Designing a minibinder against YtkD

The target is the 8-oxo-dGTP diphosphatase YtkD from Bacillota.

Target sequence: MLEVKFYDSVDDSLLKFAVIVSQSNGKWVFCKHKERDTYEVPGGHREAGESILETAKRELQEETGAIRFDMKPLCVYSVTGKTRVNDTGEESLGLLCYAEITEFATELHSEMEKIVLLGELPEEWTYPLIQPKLIEKYLQMKNTIDFRLRA

Starting binder sequence: QRREIDARDVQSGAPEGPRVDIRADLAPAPDDPDISVLYALYRHEDADGNITLYRFEARLPASVTEDEVLAVLRERKVVVQAEIRAEEAAKAAR

The two are predicted to dock like this:
């Protein structure tokens, strides 16, 4: 059983990955893997020496080719595995961000073959138990006073 | 030095098929003065307004001519158009 939880903040050192809900000109931005007919929210694991926000910016650029964008952190979220989920220490924490992308590069530095800009959310997700919940969290937060003032 | 390739004739010309907009740049490889890298972006917008960005790069001799670069872009256009057709056919079969 896969579980997703949300937190306001935690110590930066606990954050292992970043995921970025992205839009460009009113369209949702997703990665589409070459051999899968599913969509992914851009993101990836932290590298040595990075802050988590540096991870988020790097992963967005690498996976989408974004070169001009405005990024804001949303919250922390966790993913816990299913049959071992009641084992302490198995929870993995990441930063959820939002980005408005205004310019894409010609080149891409990731294995992802295609970037799609969609007017409506897709139905087929690479991680269907996680990624729709991240989108929902963004939609809940986007009109809050706190989120708008972060810009 | 990185330079933009004028791909307008490739974009609007043959072969017939789904429309794509093409941007392309040619730049020296940073690791080899005898190599240039072609970077290309093919953009397709479908009837619903959804956009797909197809990226391509190729390592070419630094002596490559403009006509040879355009030929490479035309060959890749065929590949991208075939993929667009396959995706449209898969969508229609659902």
């Amino acid at each position: 059983m896969l579980e997703v939880k949300f937190y306001d903040s935690v110590d930066d050192s606990l954050l292992k990955f970043a995921v970025i809900v992205s839009q460009s000109n009113g369209k949702w931005v997703f990665c589409k893997h070459k051999e899968r007919d599913t969509y992914e929210v851009p993101g990836g694991h932290r590298e040595a020496g990075e802050s988590i926000l540096e991870t988020a910016k790097r992963e967005l650029q690498e996976e989408t080719g974004a070169i001009r964008f405005d990024m804001k952190p949303l919250c922390v979220y966790s993913v816990t595995g299913k049959t071992r989920v009641n084992d302490t220490g198995e929870e993995s924490l990441g930063l959820l961000c939002y980005a408005e992308i205004t310019e894409f590069a010609t080149e891409l530095h990731s294995e992802m073959e295609k970037i799609v800009l969609l007017g409506e959310l897709p139905e087929e997700w690479t991680y269907p138990l996680i990624q729709p919940k991240l989108i929902e969290k963004y939609l809940q937060m986007k009109n809050t006073i706190d989120f708008r003032l972060r810009a | 030095q990185r330079r933009e390739i004028d791909a307008r004739d490739v974009q609007s010309g043959a072969p017939e098929g789904p429309r794509v907009d093409i941007r392309a740049d040619l730049a020296p490889a940073p690791d080899d003065p005898d190599i240039s890298v072609l970077y290309a972006l093919y953009r397709h917008e479908d009837a619903d307004g959804n956009i797909t960005l197809y990226r391509f790069e190729a390592r070419l001799p630094a002596s490559v001519t403009e006509d040879e670069v355009l030929a490479v872009l035309r060959e890749r256009k065929v590949v991208v158009q075939a993929e667009i057709r396959a995706e449209e056919a898969a969508k229609a079969a659902r």

All structures and outcomes here are computed by a prediction model, not measured, and real binding may differ.

The first design makes two changes in the binder's third strand, N50D and R55F, and the predicted effect is strongly positive. D50 does what the asparagine did, resting against target L118 and hydrogen bonding to the backbone of G119. F55 gives up the arginine's hydrogen bonds to the target backbone at T64, A105 and T106, but stays against T106, E107 and L108 and also reaches I115. A flat ring probably suits this partly hydrophobic patch better than a long, charged chain, though the two changes are not tested separately. In the binder's second helix, E83 gains a salt bridge to target K34, while E87 loses its bridge to K114 and sits near the like-charged D37. This design becomes the parent.

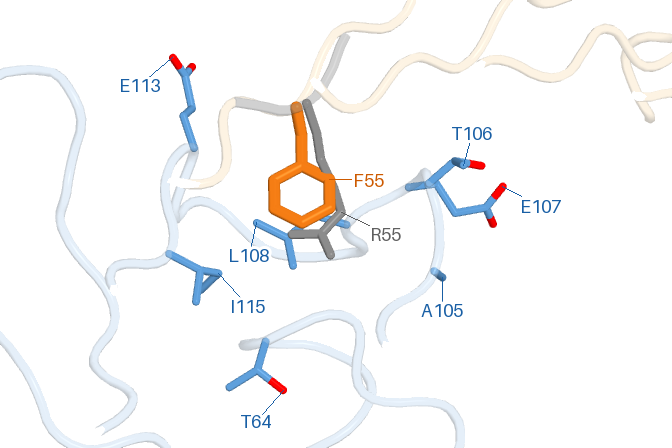
R55F beside target T106, E107, L108 and I115, with the old side chain in gray, the new one in orange and target residues in blue. These views use one predicted model apiece and draw its polar contacts as dashes; the description keeps to bonds found in a majority of the models.

Next come R2Y and E87K, which are computed to be unfavorable. In the parent, binder R2 hydrogen bonds to target T106 and forms a salt bridge with E107, whereas the tyrosine keeps only a hydrogen bond to E107. Reversing the charge at binder position 87 removes a salt bridge to target K32, and the lysine finds no lasting partner, even with D37 nearby. The bridge from binder E83 to target K34 goes too. The lost charge pairs may add up, but either change could be responsible, and neither is kept.

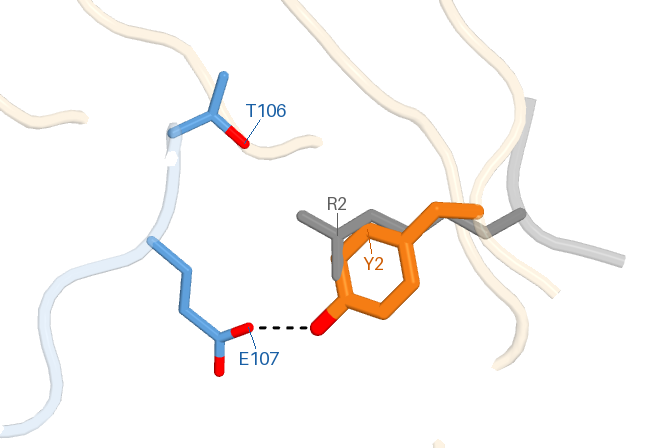
R2Y with target T106 and E107.

R23L with A40I is predicted to be severely damaging. From the binder's first strand, R23 hydrogen bonds to the backbone of target F104 and leans on T106. Leucine preserves the T106 contact but has no side-chain donor for the bond. Position 40, in the binder's second strand, only grazes target T106 as either alanine or isoleucine. The extra bulk might crowd the binder's own fold, which the interface contacts would not reveal. The parent stays.

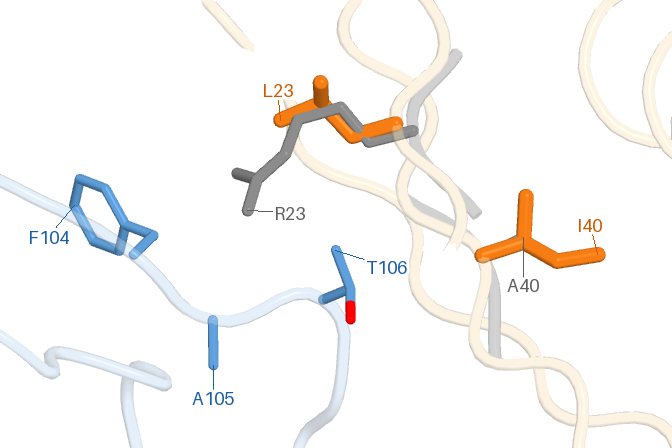
R23L and A40I near target F104, A105 and T106.

For I51F and R94K, the predicted effect is negative. Like the isoleucine, binder F51 lies against target K27 and L117 and pairs with L117 through a backbone hydrogen bond, so the contacts show no obvious fault there. At the binder's C-terminus, lysine fails to hold the salt bridge that R94 made with target D37. Binder E87 also moves away from target K32 and D37 to pair with K114. Both changes are dropped.

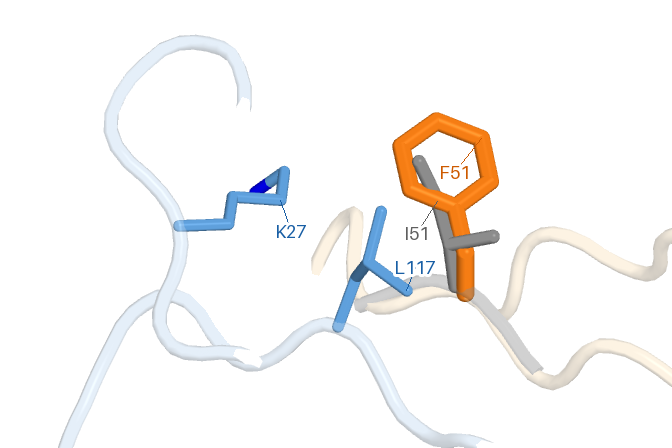
I51F with target K27 and L117.

The following design combines D50N and F55H, and it is computed to be favorable. Binder position 50 returns to asparagine with the same contacts to target L118 and G119. H55 no longer reaches target I115, but it stays against T106, E107 and L108 and adds a hydrogen bond to the backbone of A105. Histidine plausibly offers both a flat ring to cover the loop and a polar group to bond with it. The gain comes even though binder Y54 leaves target K114 and binder E83 loses its bridge to target K34. This is the new parent. It differs from the starting binder only by R55H, so that change alone accounts for the large predicted gain over the start.

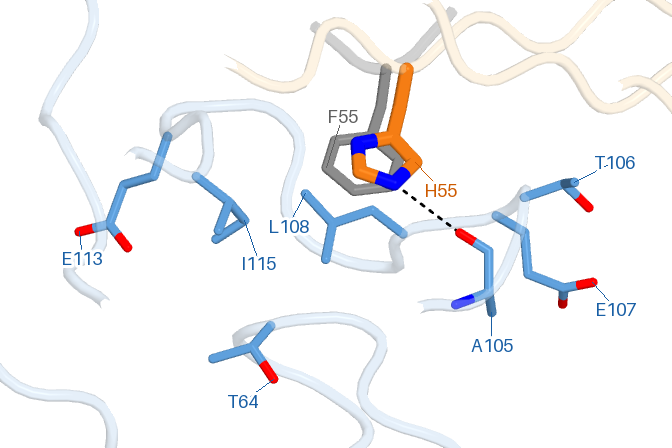
F55H among target A105, T106, E107, L108 and I115.

Pairing I51M with H55T has a strongly negative predicted effect. Binder M51 retains the backbone bond and side-chain contact with target L117 but lets go of K27. T55 touches only target L108, without the histidine's A105 hydrogen bond or its contacts with T106 and E107. Threonine is polar, but it is probably too short to span this loop. With both positions losing contacts, the cost cannot be assigned to one, and the parent is unchanged.

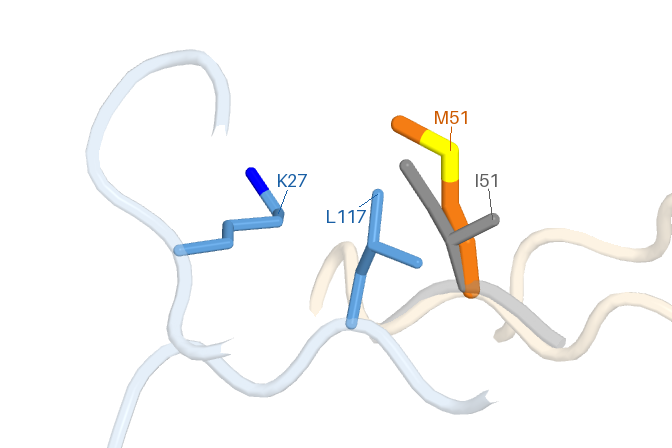
I51M with target K27 and L117.

Y39F and R94M are predicted to be tolerated, with no real gain or loss. In the binder's second strand, F39 covers target T106 and E107 as the tyrosine did, suggesting that the hydroxyl is dispensable. M94 loses the salt bridge to target D37, and binder E87 moves out of range of both target K32 and D37. These charge pairs therefore seem to matter little, which in hindsight makes I51F the likelier problem in the design that paired it with R94K. Neither change is carried forward.

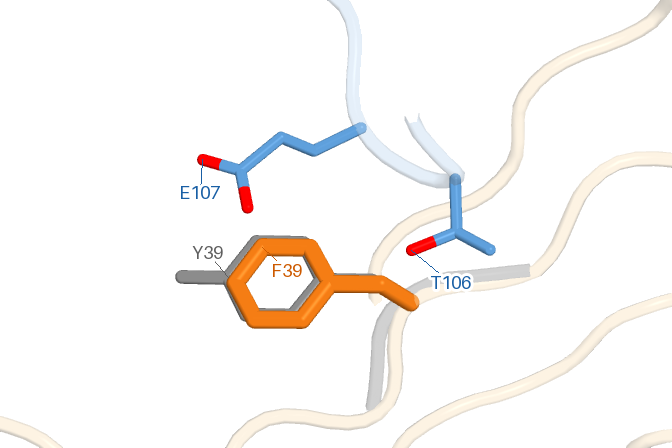
Y39F with target T106 and E107.

With Y39F and R74A, the predicted effect is neutral. The ring at binder position 39 again rests on target T106 and E107. Position 74, in the binder's second helix, has no persistent contact with the target as arginine or alanine, so the interface has little to lose there. The parent remains as it is.

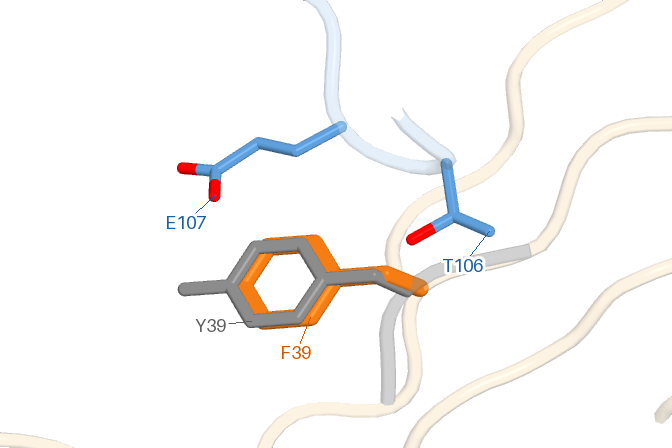
Y39F alongside target T106 and E107.

A40S together with L53V is computed to be highly unfavorable, and the model can no longer place the binder on the target with confidence. There are thus no reliable new contacts to compare. In the parent, binder A40 only brushes target T106, while L53 nestles against F104, I115 and L117 and forms a backbone hydrogen bond with I115. Valine may be too short to fill that hydrophobic site, although serine could also be unsettling the binder's second strand. Both are discarded.

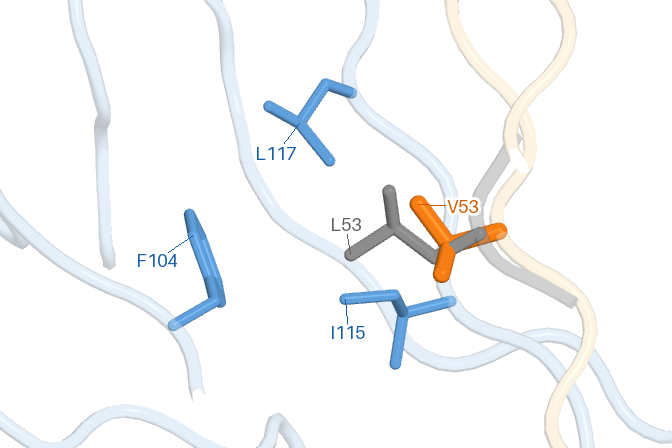
L53V with target F104, I115 and L117.

The combination of L53I and E87W is predicted to be very damaging. Binder I53 keeps the backbone bond to target I115, but its side-chain contacts with F104, I115 and L117 disappear. Isoleucine is as large as leucine but branches closer to the backbone, so shape appears to matter as well as hydrophobicity. Binder W87 trades the salt bridge with target K32 for contact with D37. Nearby in the third strand, binder Y54 regains target K114, while H55 loses its bond to A105. The emptied hydrophobic site is the likelier cause, though it is not isolated. The parent stands.

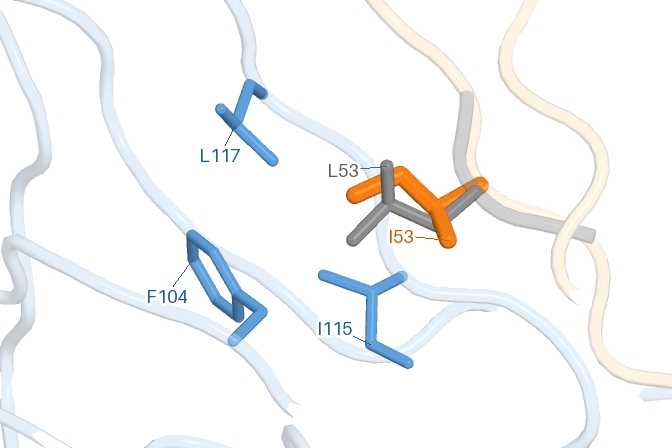
L53I with target F104, I115 and L117.

R23K and D25R, both in the binder's first strand, have a negative predicted effect. K23 still touches target T106 but misses the backbone of F104. R25 exchanges the aspartate's hydrogen bond to target T106 for a salt bridge with E107. Meanwhile binder R2 loses its hold on both of those residues, and binder E87 loses target K32. The new arginine may simply displace R2, so that its salt bridge adds little while the T106 hydrogen bonds are forfeited. These changes are not kept.

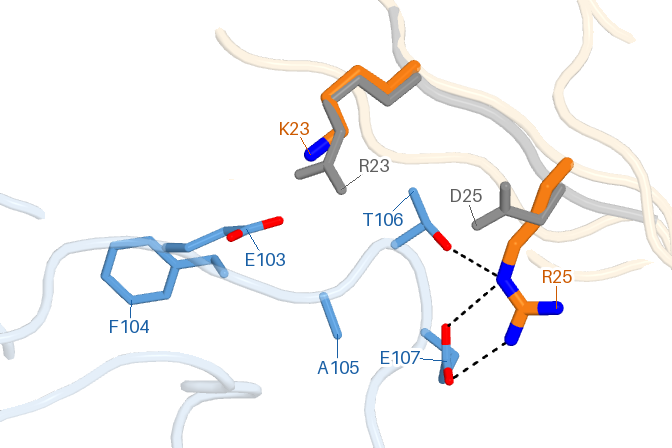
R23K and D25R near target F104, T106 and E107.

The design with H55L and E87D is computed to be strongly unfavorable. Like threonine before it, leucine at binder position 55 contacts only target L108, with no bond to A105 and no coverage of T106 or E107. Since phenylalanine managed without that bond, the missing flat ring is the more convincing explanation. The shorter binder D87 pairs with target K114 in place of K32, and binder Y54 also touches K114. Binder E83 ends up close to the like-charged target E113, which may add to the penalty. The parent is retained.

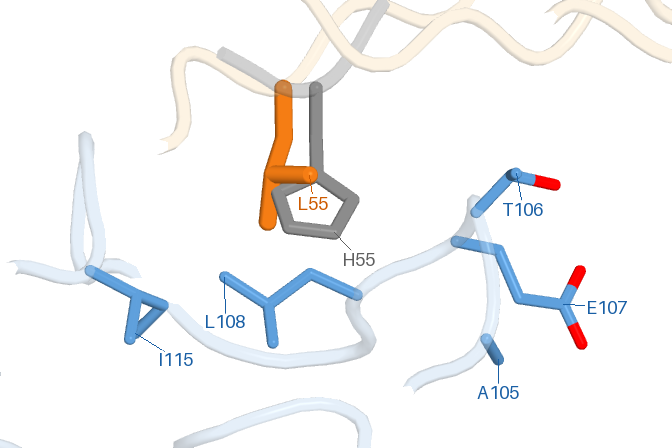
H55L among target A105, T106, E107, L108 and I115.

For L41V with L53Y, the predicted effect is sharply negative. Binder V41 still touches target T106, as the leucine did. Y53 keeps the backbone bond to target I115 and lies against I115 and L117, but loses F104. The surrounding contacts shift as well. Binder H55 swaps its bond to target A105 for bonds to the backbone of T106 and E113, and Y54 picks up target K114. Binder Y39 leaves target T106, and R94 leaves D37. This suggests that tyrosine is too bulky to sit where leucine does, though V41 may contribute. Neither change survives.

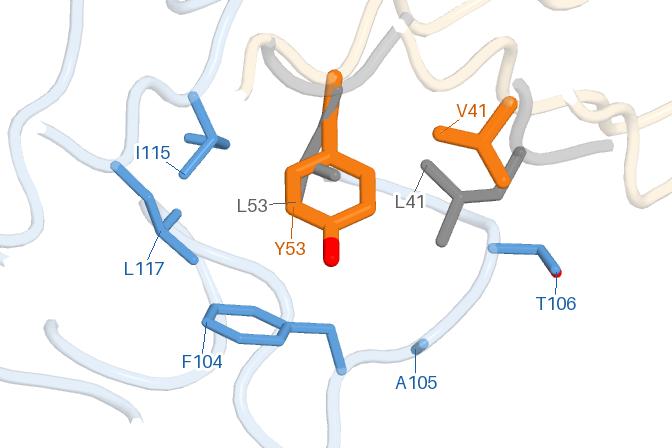
L53Y and L41V with target F104, T106, I115 and L117.

R23K with Y39H is predicted to be tolerated, leaving the design about level with the parent. Binder K23 makes only glancing contact with target F104 and T106, and binder R2 again loses T106 and E107. H39 covers those two target residues as the tyrosine did and adds a hydrogen bond to E107. That bond may offset the losses, or the arginine contacts may be worth little. Either way, R23 is not indispensable, which casts suspicion on its earlier partners, A40I and D25R. The parent does not change.

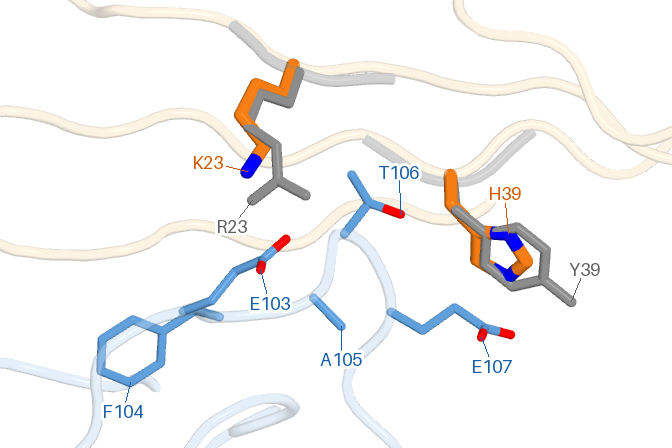
Y39H and R23K near target F104, T106 and E107.

Combining Y39F with G49A is computed to be neutral. Binder F39 once more holds the tyrosine's contacts with target T106 and E107. At position 49, in the binder's third strand, alanine skims target K27 and L117 just as glycine did, so the added methyl group seems to find nothing useful to do. Binder Y54 regains contact with target K114 without evident benefit, and the parent is kept.

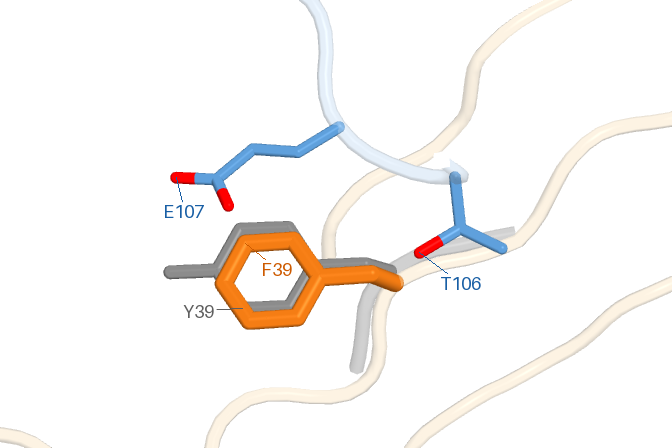
Y39F next to target T106 and E107.

N50Y and I51M together are predicted to be severely damaging. The model gives no dependable arrangement of the complex, so only the old contacts offer clues. Binder N50 sits against target L118 and bonds to the backbone of G119, while I51 lies against K27 and pairs with L117. Tyrosine is unlikely to reproduce the short asparagine's bond, and methionine lost K27 when tried before. Altering both may loosen this end of the strand pairing. Both changes are set aside.

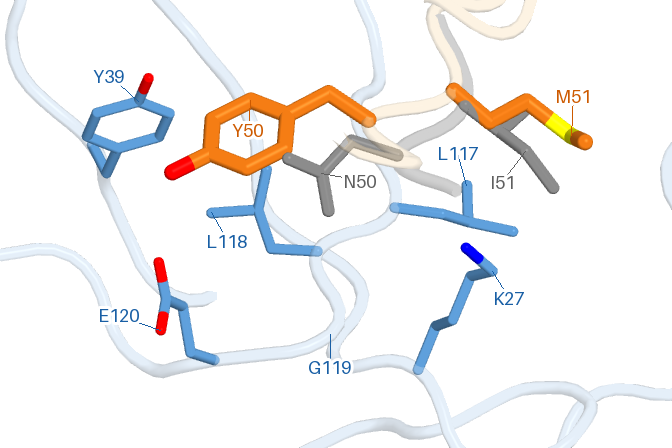
I51M and N50Y near target K27, L117, L118 and G119.

A40L with N50Q has a large negative predicted effect. Binder L40, like the alanine, has only marginal contact with target T106. Q50 remains against target L118 but loses the hydrogen bond to G119 that both asparagine and aspartate made, perhaps because its extra methylene puts the amide out of position. A leucine at position 40 could also strain the binder's fold, so the cause remains open. The parent stays.

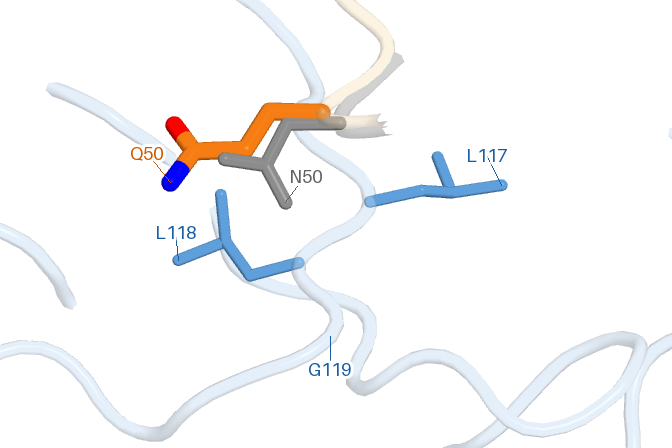
N50Q with target L117, L118 and G119.

The best design overall is the one produced by D50N and F55H, which amounts to the starting binder with R55H. Its interface is modelled with confidence, and it is computed to be far more favorable than the start.

Final binder sequence: QRREIDARDVQSGAPEGPRVDIRADLAPAPDDPDISVLYALYRHEDADGNITLYHFEARLPASVTEDEVLAVLRERKVVVQAEIRAEEAAKAAR

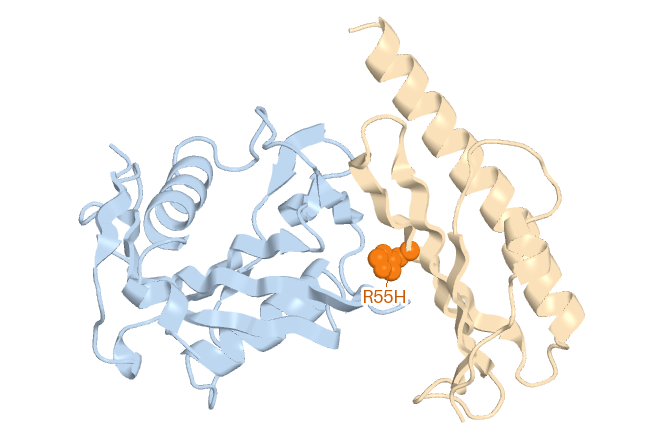
The whole final complex, with the target in pale blue, the binder in pale orange and the side chain that differs from the start as orange spheres.

The predictions favor a binder whose third strand pairs with the target's strand through backbone bonds, from binder position 51 to target L117 and from 53 to I115, with closely fitted side chains along it. Position 53 does best as leucine, set against target F104, I115 and L117, and designs with valine, isoleucine or tyrosine there all fare much worse. Position 55 favors a flat ring over target T106, E107 and L108, with histidine also bonding to the A105 backbone, while threonine and leucine leave most of that loop uncovered. Position 51 favors isoleucine over methionine or phenylalanine. Position 50 favors a short polar side chain, asparagine or aspartate, with the bond to target G119 intact.

Around this core, the predictions accept tyrosine, phenylalanine or histidine at binder position 39, over target T106 and E107. They support keeping D25 and L41 next to target T106, and keeping A40, since every design that replaces it fares much worse. Because these replacements all come in pairs, the individual preferences are inferences, with R55H the one change shown to help by itself. The salt bridges from binder R2, E87 and R94 can be lost in some designs at no predicted cost, and new charge pairs elsewhere do not rescue a poorly fitting side chain at 53 or 55.